# Shaping a minibinder for a ferritin-like protein

The target is a ferritin-like domain-containing protein from Actinomycetota.

Target sequence: MLLGRAAATTPDDSTPDENTTTTAPPKRPSEADVALLGAAQQVELTMVALYDDAIAGVTGWSDEDAVVMVAFREAHEDSAVAISALLGRQAPNARSESLYSALAPSFVGGRDDVVAKAWEAESAAVATHGELLGSLQGFNGATLIAAIQMAEARHCTVLADLLGTDDTALLLVDDEADPLEVNG

Starting minibinder: SKEFTAQIYLEQLEEFVELAKKGLITHKEFVANVVLDLEVGAKIFKGDKEKIKEFFEKVFEIAKKYKDVLDEIKDLFGTENIDELVEELTK

The predicted pose of the binder on its target:
């Protein structure tokens, strides 16, 4: 069986060590973009930690619930890795401790409560990345952040579906969600 | 630029059309990204309803390559008419 044919996602499958498509290397992110992309990576690694807590701590996950939680944990980790590839040595490679402390109490408890809090966090991540797109200067950073944001919008829909809600506002990205604060 | 950002979302929606045709994302997931594009377009081009309308038309033309999503849009926003969607999403 042939594996590794990522048909649908970005072609960033294990970004190889190849930079042969241009006569000059890609420009490094500006210092402003480094800060913005670093904050985005901290959001993603914070989400990884929160999903890890939910996976380990909540009892009563159905098999379908568990598949979703692991998949979203992996998606956020993949996003963090992709951001690290752009930032190189400047990547924080660390969660935000203040953001984690603010959200972690919400990722314990009953299954429905944790799924709803994951939905809220994904909606806030979408808002965060939308705000970053307004400020990012470089093409590669903006392209990556938009892809991450679009995945997070899909996460919102999946989490709302796990709740079994008829409330169509929960099936959408909350356009009034506040961005996440990594330094606060 | 606004036009560059908008183009990123249109190009990624083209990719999701192909994923949806292959059954690699669900219909609900596809609709979520159509809706995100609409919300992004309304924010990026705020103050220019004609550009918002043009962008919405492009989003729907891309989405139709996979499936007509107008029933889902009507359920979510109360209308499937593009002029009314522009008003609804720019309130």
């Amino acid at each position: 069986m042939l594996l590794g044919r990522a048909a649908a996602t970005t072609p960033d499958d294990s970004t190889p060590d190849e930079n042969t498509t241009t006569t000059a290397p890609p420009k490094r992110p500006s210092e402003a973009d480094v800060a913005l992309l670093g904050a985005a990576q901290q959001v993603e690694l914070t989400m990884v930690a929160l999903y890890d807590d939910a996976i380990a701590g909540v009892t009563g996950w159905s098999d379908e619930d568990a598949v979703v939680m692991v998949a979203f944990r992996e998606a956020h980790e993949d996003s963090a890795v992709a951001i690290s590839a752009l930032l190189g040595r400047q990547a924080p490679n660390a969660r935000s401790e203040s953001l984690y402390s603010a959200l972690a109490p919400s990722f314990v408890g009953g299954r429905d409560d944790v799924v709803a809090k994951a939905w809220e966090a994904e909606s806030a991540a979408v808002a965060t990345h939308g705000e970053l797109l307004g400020s990012l200067q470089g093409f590669n950073g903006a392209t990556l952040i938009a892809a991450i944001q679009m995945a997070e919008a899909r996460h919102c829909t999946v989490l709302a579906d796990l709740l079994g809600t008829d409330d169509t506002a929960l099936l959408l990205v909350d356009d009034e969600a506040d961005p996440l604060e990594v330094n606060g | 630029s606004k036009e560059f950002t908008a183009q990123i979302y249109l190009e990624q929606l083209e990719e999701f059309v192909e994923l949806a045709k292959k059954g690699l994302i669900t219909h609900k997931e596809f609709v979520a990204n159509v809706v995100l594009d609409l919300e992004v377009g309304a924010k990026i081009f705020k103050g220019d309803k004609e550009k918002i309308k043009e962008f919405f038309e492009k989003v729907f033309e891309i989405a139709k390559k996979y499936k007509d999503v107008l029933d889902e849009i009507k359920d979510l926003f109360g209308t499937e008419n593009i002029d009314e969607l522009v008003e609804e999403l720019t309130k």

Every structure and outcome described here is a model's prediction, and none has been measured in an experiment.

## The binder's second helix

The first mutant carries L36→S and is a far poorer predicted binder than the starting design. L36 sits on the binder's second helix, where it rests against the target's Q149 and M150. With serine there, the binder cannot be placed on the target reliably, so there are no new contacts to inspect. A small, polar side chain probably cannot replace the nonpolar surface that leucine offers to M150. L36 stays.

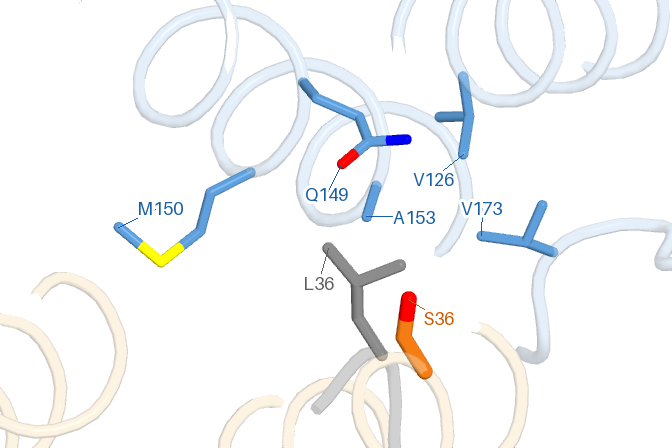
L36→S beside target residues V126, Q149, M150 and A153, with the old side chain in gray, the new one in orange and the target's residues in blue. Only one of the repeated predictions is pictured each time, with dashes for its possible hydrogen bonds; the description keeps to bonds found in a majority of the models.

Pairing E39→R with V40→M, further along the same helix, gives a far better predicted binder. The binder's E39 holds a negative charge close to the target's D175, which is also negative. Arginine turns that mismatch into a salt bridge, lies against D175 and hydrogen bonds to the target backbone at V173. Next door, V40 has no consistent partner, while the longer methionine reaches the target's G130. Both changes make chemical sense, but they arrive together, so neither can claim the gain alone. This mutant becomes the best design so far.

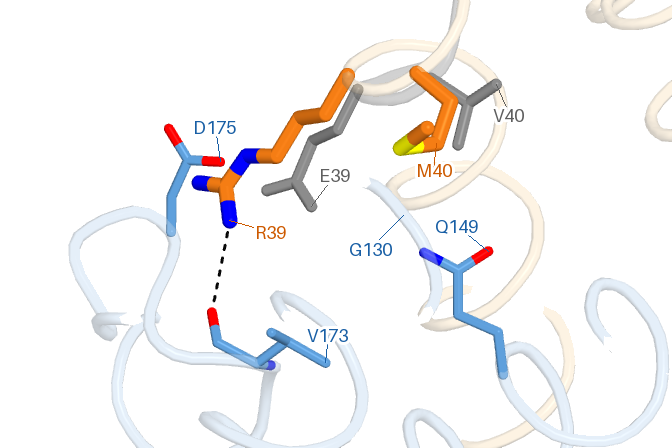
E39→R and V40→M, shown with the target's G130, Q149, V173 and D175.

## The rim around F139 and the center around M150

F4→M, near the start of the binder's first helix, yields a better predicted binder. Phenylalanine contacts the target's F139 and A142, whereas methionine contacts F139 and the loop residue G138. The binder's I8 also picks up F139, although R39 loses its backbone hydrogen bond. A flexible nonpolar chain may fit this junction of loop and helix more easily than a rigid ring does. M4 is carried forward with R39 and M40.

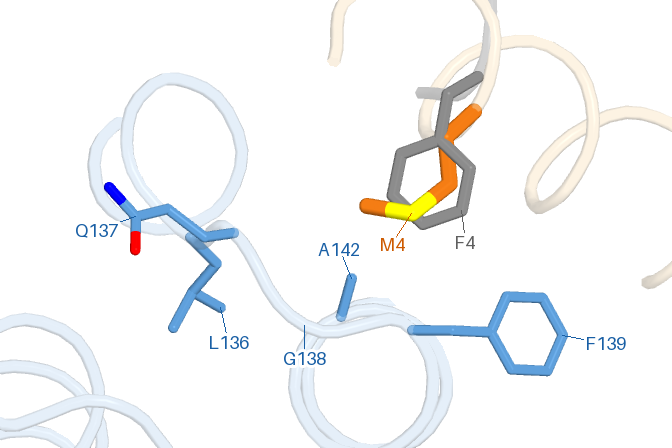
F4→M next to target residues G138, F139 and A142.

With N33→F and L76→I together, the design is a poorer predicted binder. The binder's N33 hydrogen bonds to the target's R154 and to the backbone of M150. Phenylalanine still touches those residues but cannot make the bonds. On the binder's fourth helix, isoleucine at 76 keeps the target's T168 and lets go of L172. New polar contacts appear elsewhere, including a salt bridge from binder E29 to R154, but binder Q12 loses much of its hold. Either mutation could be responsible, and neither is kept.

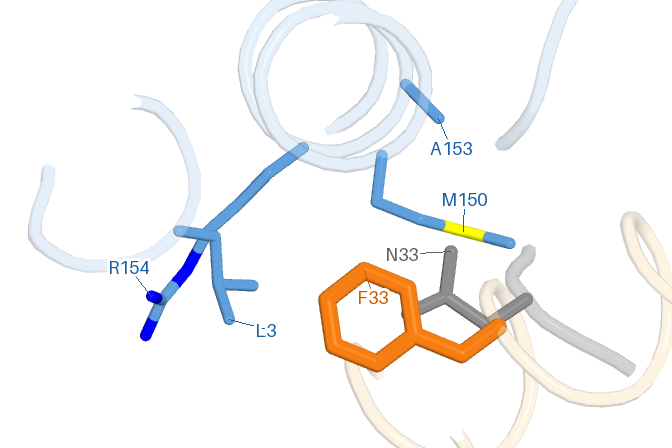
N33→F among the target's M150, A153 and R154.

The M4→E mutant is about as good a predicted binder as the best design so far. Glutamate gives up methionine's contacts with the target's G138 and F139 and finds no lasting replacement. The contacts alone do not explain why this costs so little, though a charged side chain at the rim may simply turn toward water. The design retains M4.

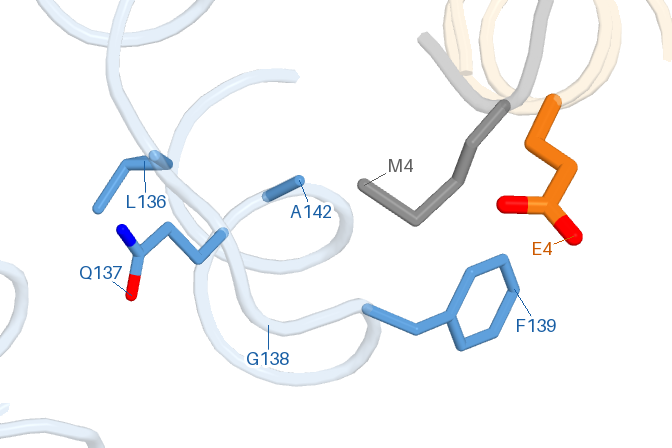
M4→E with the target's L136, Q137, G138, F139 and A142.

## The stretch from D161 to D175

R39→H leaves predicted binding essentially unchanged. Histidine still lies against the target's D175, but arginine's salt bridge is gone, and elsewhere the binder's I25 meets the target's R154. This suggests that the salt bridge itself is dispensable, provided the side chain reaches D175 without bringing a negative charge. With no gain from the swap, R39 remains.

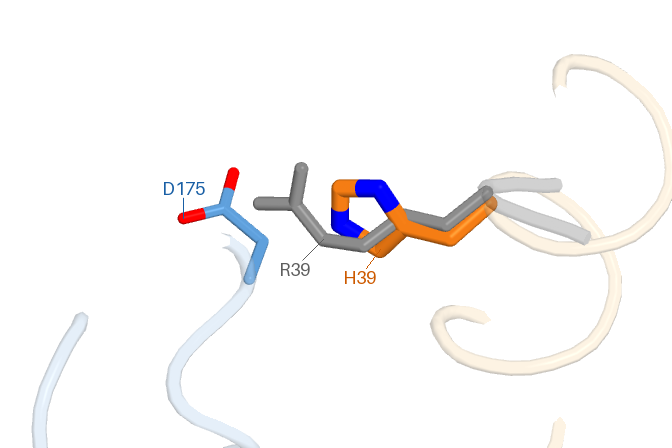
R39→H beside the target's D175.

Combining K28→Y and L76→Y produces a far poorer predicted binder. The binder's K28 leans on the target's T157 and forms a salt bridge with D161, and tyrosine trades these for a contact with L171. At binder position 76, tyrosine keeps the target's L172, exchanges T168 for A169 and hydrogen bonds to the backbone of V173. Losing a positive charge beside this acidic stretch is a plausible cause, but this mutant alone cannot separate the mutations. Both are dropped.

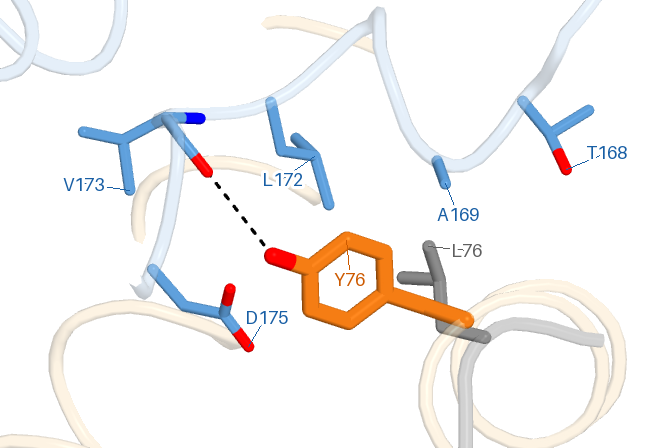
L76→Y near target residues T168, A169, L172 and V173, with the old binder laid onto the new pose.

## The surface around R154

E29→Y makes the design a far poorer predicted binder. On the binder's second helix, E29 lies against the target's R154, putting an acidic side chain beside a basic one. The tyrosine mutant has no dependable modelled position on the target. The ring may be too bulky for the site, the negative charge may be missed, or both. E29 is retained.

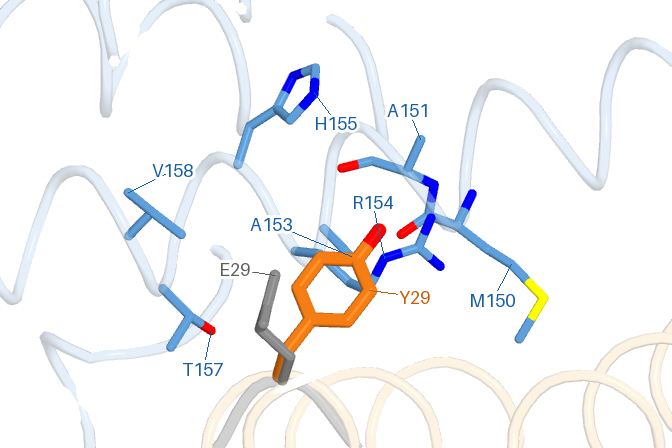
E29→Y near the target's M150, R154, T157 and V158, with the mutant laid onto the earlier design's pose.

A mutant with Q12→T and E29→A is also a far poorer predicted binder. Q12, on the binder's first helix, hydrogen bonds to the target backbone at T143 and A147 and nestles against A146, A147 and M150. With both side chains shortened, the binder shifts on the target: T12 touches M150 and hydrogen bonds to R154, while A29 ends up by D161. The original residues probably help hold the helices in register, though their separate shares are unknown. Neither mutation is carried forward.

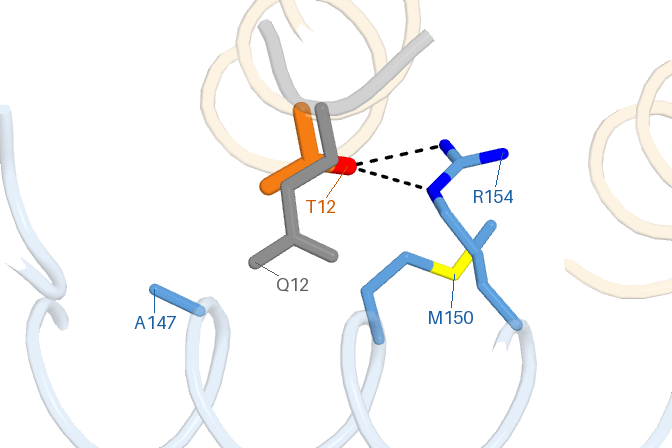
Q12→T with target residues A147, M150 and R154, the old binder overlaid on the new pose.

Next comes E29→W, and the result is a far poorer predicted binder. In place of glutamate's contact with the target's R154, there is no trustworthy arrangement of the complex to read. Tyrosine and tryptophan both add bulk, but the alanine in the double mutant does not. What all of them share is the loss of the acidic group, which hints that R154 favors a negative neighbor. E29 stays again.

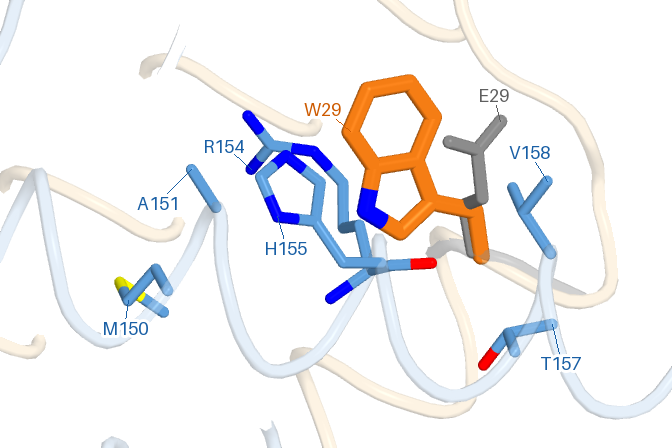
E29→W beside the target's R154, H155, T157 and V158, with the mutant placed in the earlier design's pose.

## The flanks at L172 and A142

On its own, L76→Y gives neither a better nor a poorer predicted binder. Tyrosine keeps leucine's contact with the target's L172, loses T168 and adds a hydrogen bond to D175. This flank seems to have room for a ring. That points to K28→Y, alone or through the combination, as the likely source of the earlier pair's large loss. The best design so far keeps L76.

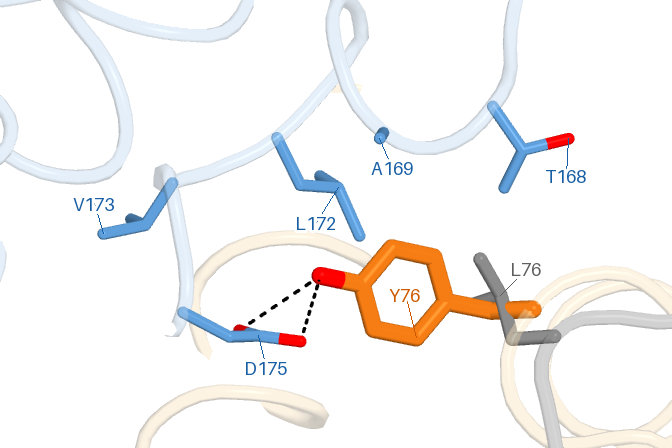
L76→Y alongside the target's T168, L172 and D175.

Trimming the first helix with I8→V leaves the design a comparable predicted binder. Valine, one carbon smaller, still meets the target's F139 and A142 but no longer reaches T143. The binder's Q12 loses its hydrogen bonds to the target backbone, while binder M4 and Y9 gain contacts with target Q137 and Q149, respectively. These changes may roughly cancel, and I8 stays.

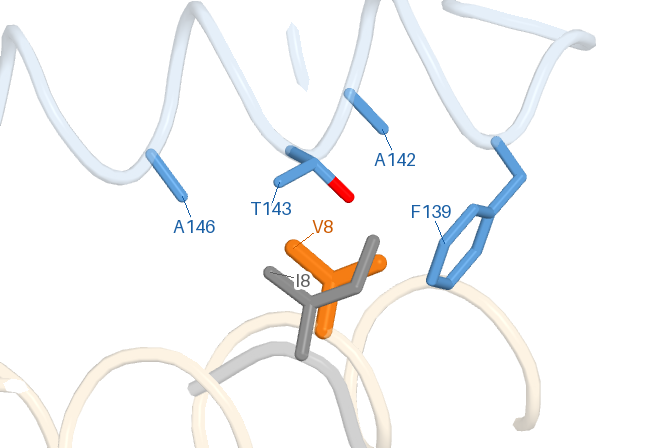
I8→V facing target residues F139, A142, T143 and A146.

## Where the first helix meets the center

L19→M makes a better predicted binder. L19, on the binder's first helix, has no regular contact with the target, and methionine only grazes R154. Around it, the binder's I25 settles against R154 and its L36 reaches the target's V126, while binder Q12 and F16 lose touch with M150 and R154, respectively. So faint a direct contact does not explain the gain, which may come from a subtle adjustment of the binder's helices. M19 joins M4, R39 and M40 in the best design so far.

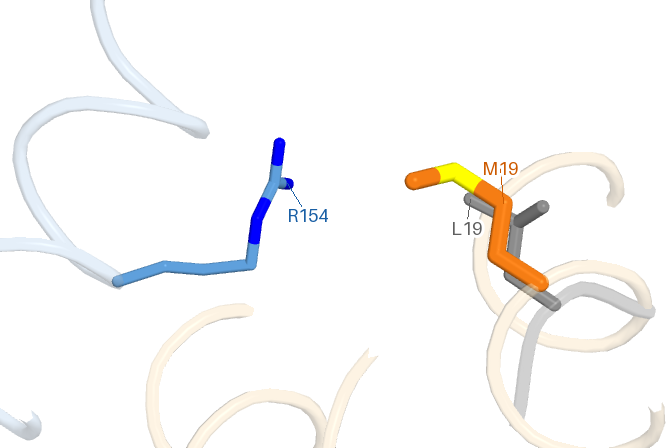
L19→M near the target's R154.

Introducing Y9→Q with D37→V gives a poorer predicted binder. The binder's Y9 spreads its ring across the target's L133, A146 and M150 and hydrogen bonds to Q149. Glutamine preserves the bond but none of that nonpolar coverage. Binder position 37 only brushes M150, whether it holds aspartate or valine. The missing ring is therefore the likelier cause, although D37→V cannot be ruled out. Both mutations are set aside.

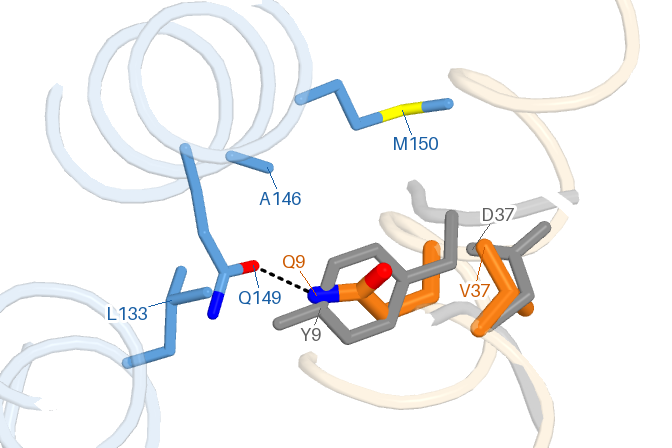
Y9→Q and D37→V with the target's L133, A146, Q149 and M150.

## From the second helix to the edges of the site

The mutant carrying A32→L and R39→A is a far poorer predicted binder. The binder's small A32 sits just within reach of the target's A153, T157 and L172. In the mutant, the binder shifts and L32 meets R154 instead. Alanine at 39 loses arginine's hold on the target's D175 and merely skims L172. Leucine may crowd a tight space, but the missing arginine could also account for the result. Neither mutation is kept.

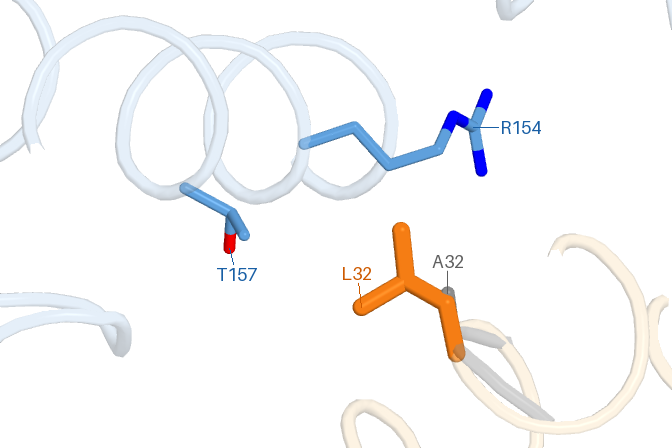
A32→L by target residues R154 and T157, with the old binder superimposed on the new pose.

R39→A by itself also yields a far poorer predicted binder. Arginine's contact and salt bridge with the target's D175 vanish, and alanine finds no stable partner. The binder's L76 comes away from the target's T168 and L172 as well, suggesting that this whole flank loosens. Since histidine is tolerated without a salt bridge, position 39 seems to need a non-acidic side chain long enough to engage D175. This mutation is enough for a large loss, so the effect of A32→L alone remains unknown. R39 stays.

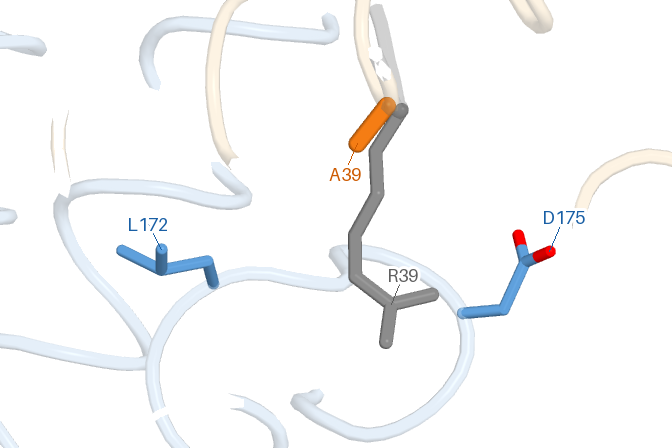
R39→A with the target's L172 and D175.

M4→E, now made in the design that carries M19, gives a poorer predicted binder. Methionine's contacts with the target's G138 and F139 shrink to a glancing touch on F139, and the binder's L36 loses the target's V126. The same mutation makes little difference before L19→M, when that V126 contact is not there to lose. Its cost thus appears to depend on the rest of the interface, though glutamate helps in neither setting. M4 is kept.

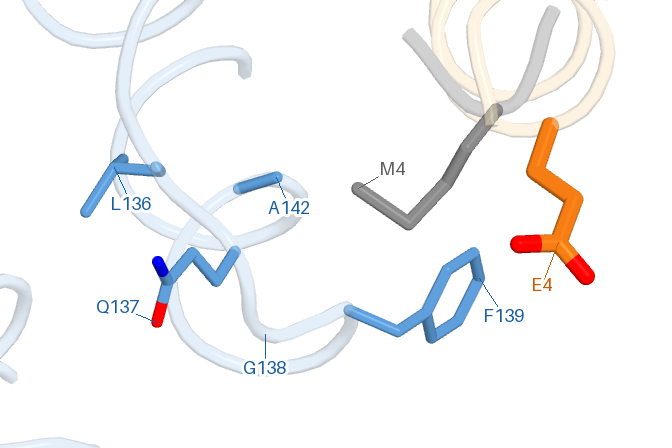
M4→E beside target residues Q137, G138, F139 and A142.

## The whole interface

The best design overall carries F4→M, L19→M, E39→R and V40→M. It is a far better predicted binder than the starting design, and its interface is modelled with confidence.

Final sequence: SKEMTAQIYLEQLEEFVEMAKKGLITHKEFVANVVLDLRMGAKIFKGDKEKIKEFFEKVFEIAKKYKDVLDEIKDLFGTENIDELVEELTK

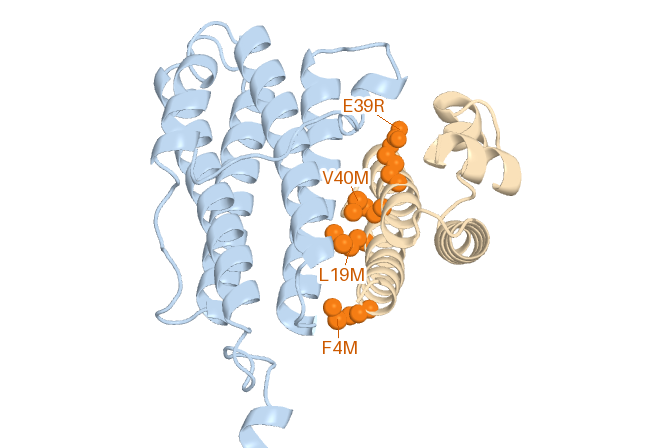
The whole final complex, with the target in pale blue, the binder in pale orange and the side chains that differ from the start as orange spheres.

The predictions favor a binder that covers the target's helix around M150 with nonpolar side chains. Leucine at binder position 36 has the clearest support, and the tyrosine ring at 9 probably contributes too. Beside them, the amides of binder Q12 and N33 hydrogen bond to the target backbone, though both are only ever changed alongside another mutation.

Around that center, the predictions favor complementary polar residues: glutamate at binder position 29 beside the target's R154, probably lysine at 28 opposite D161, and arginine or histidine at 39 against D175. Methionine is preferred at 4, by the target's G138 and F139, and at 19, where its effect may be indirect. It also appears at 40, over the target's G130, as part of a favorable pair. The flanks allow some freedom, with isoleucine or valine at binder position 8 and leucine or tyrosine at 76.

The changes to avoid in the binder, according to the predictions, are serine at 36, a large aromatic ring at 29 and alanine at 39. With less certainty, they also argue against an acidic residue facing the target's D175, against giving up the positive charge at binder position 28, and against glutamate at 4, next to the target's nonpolar F139.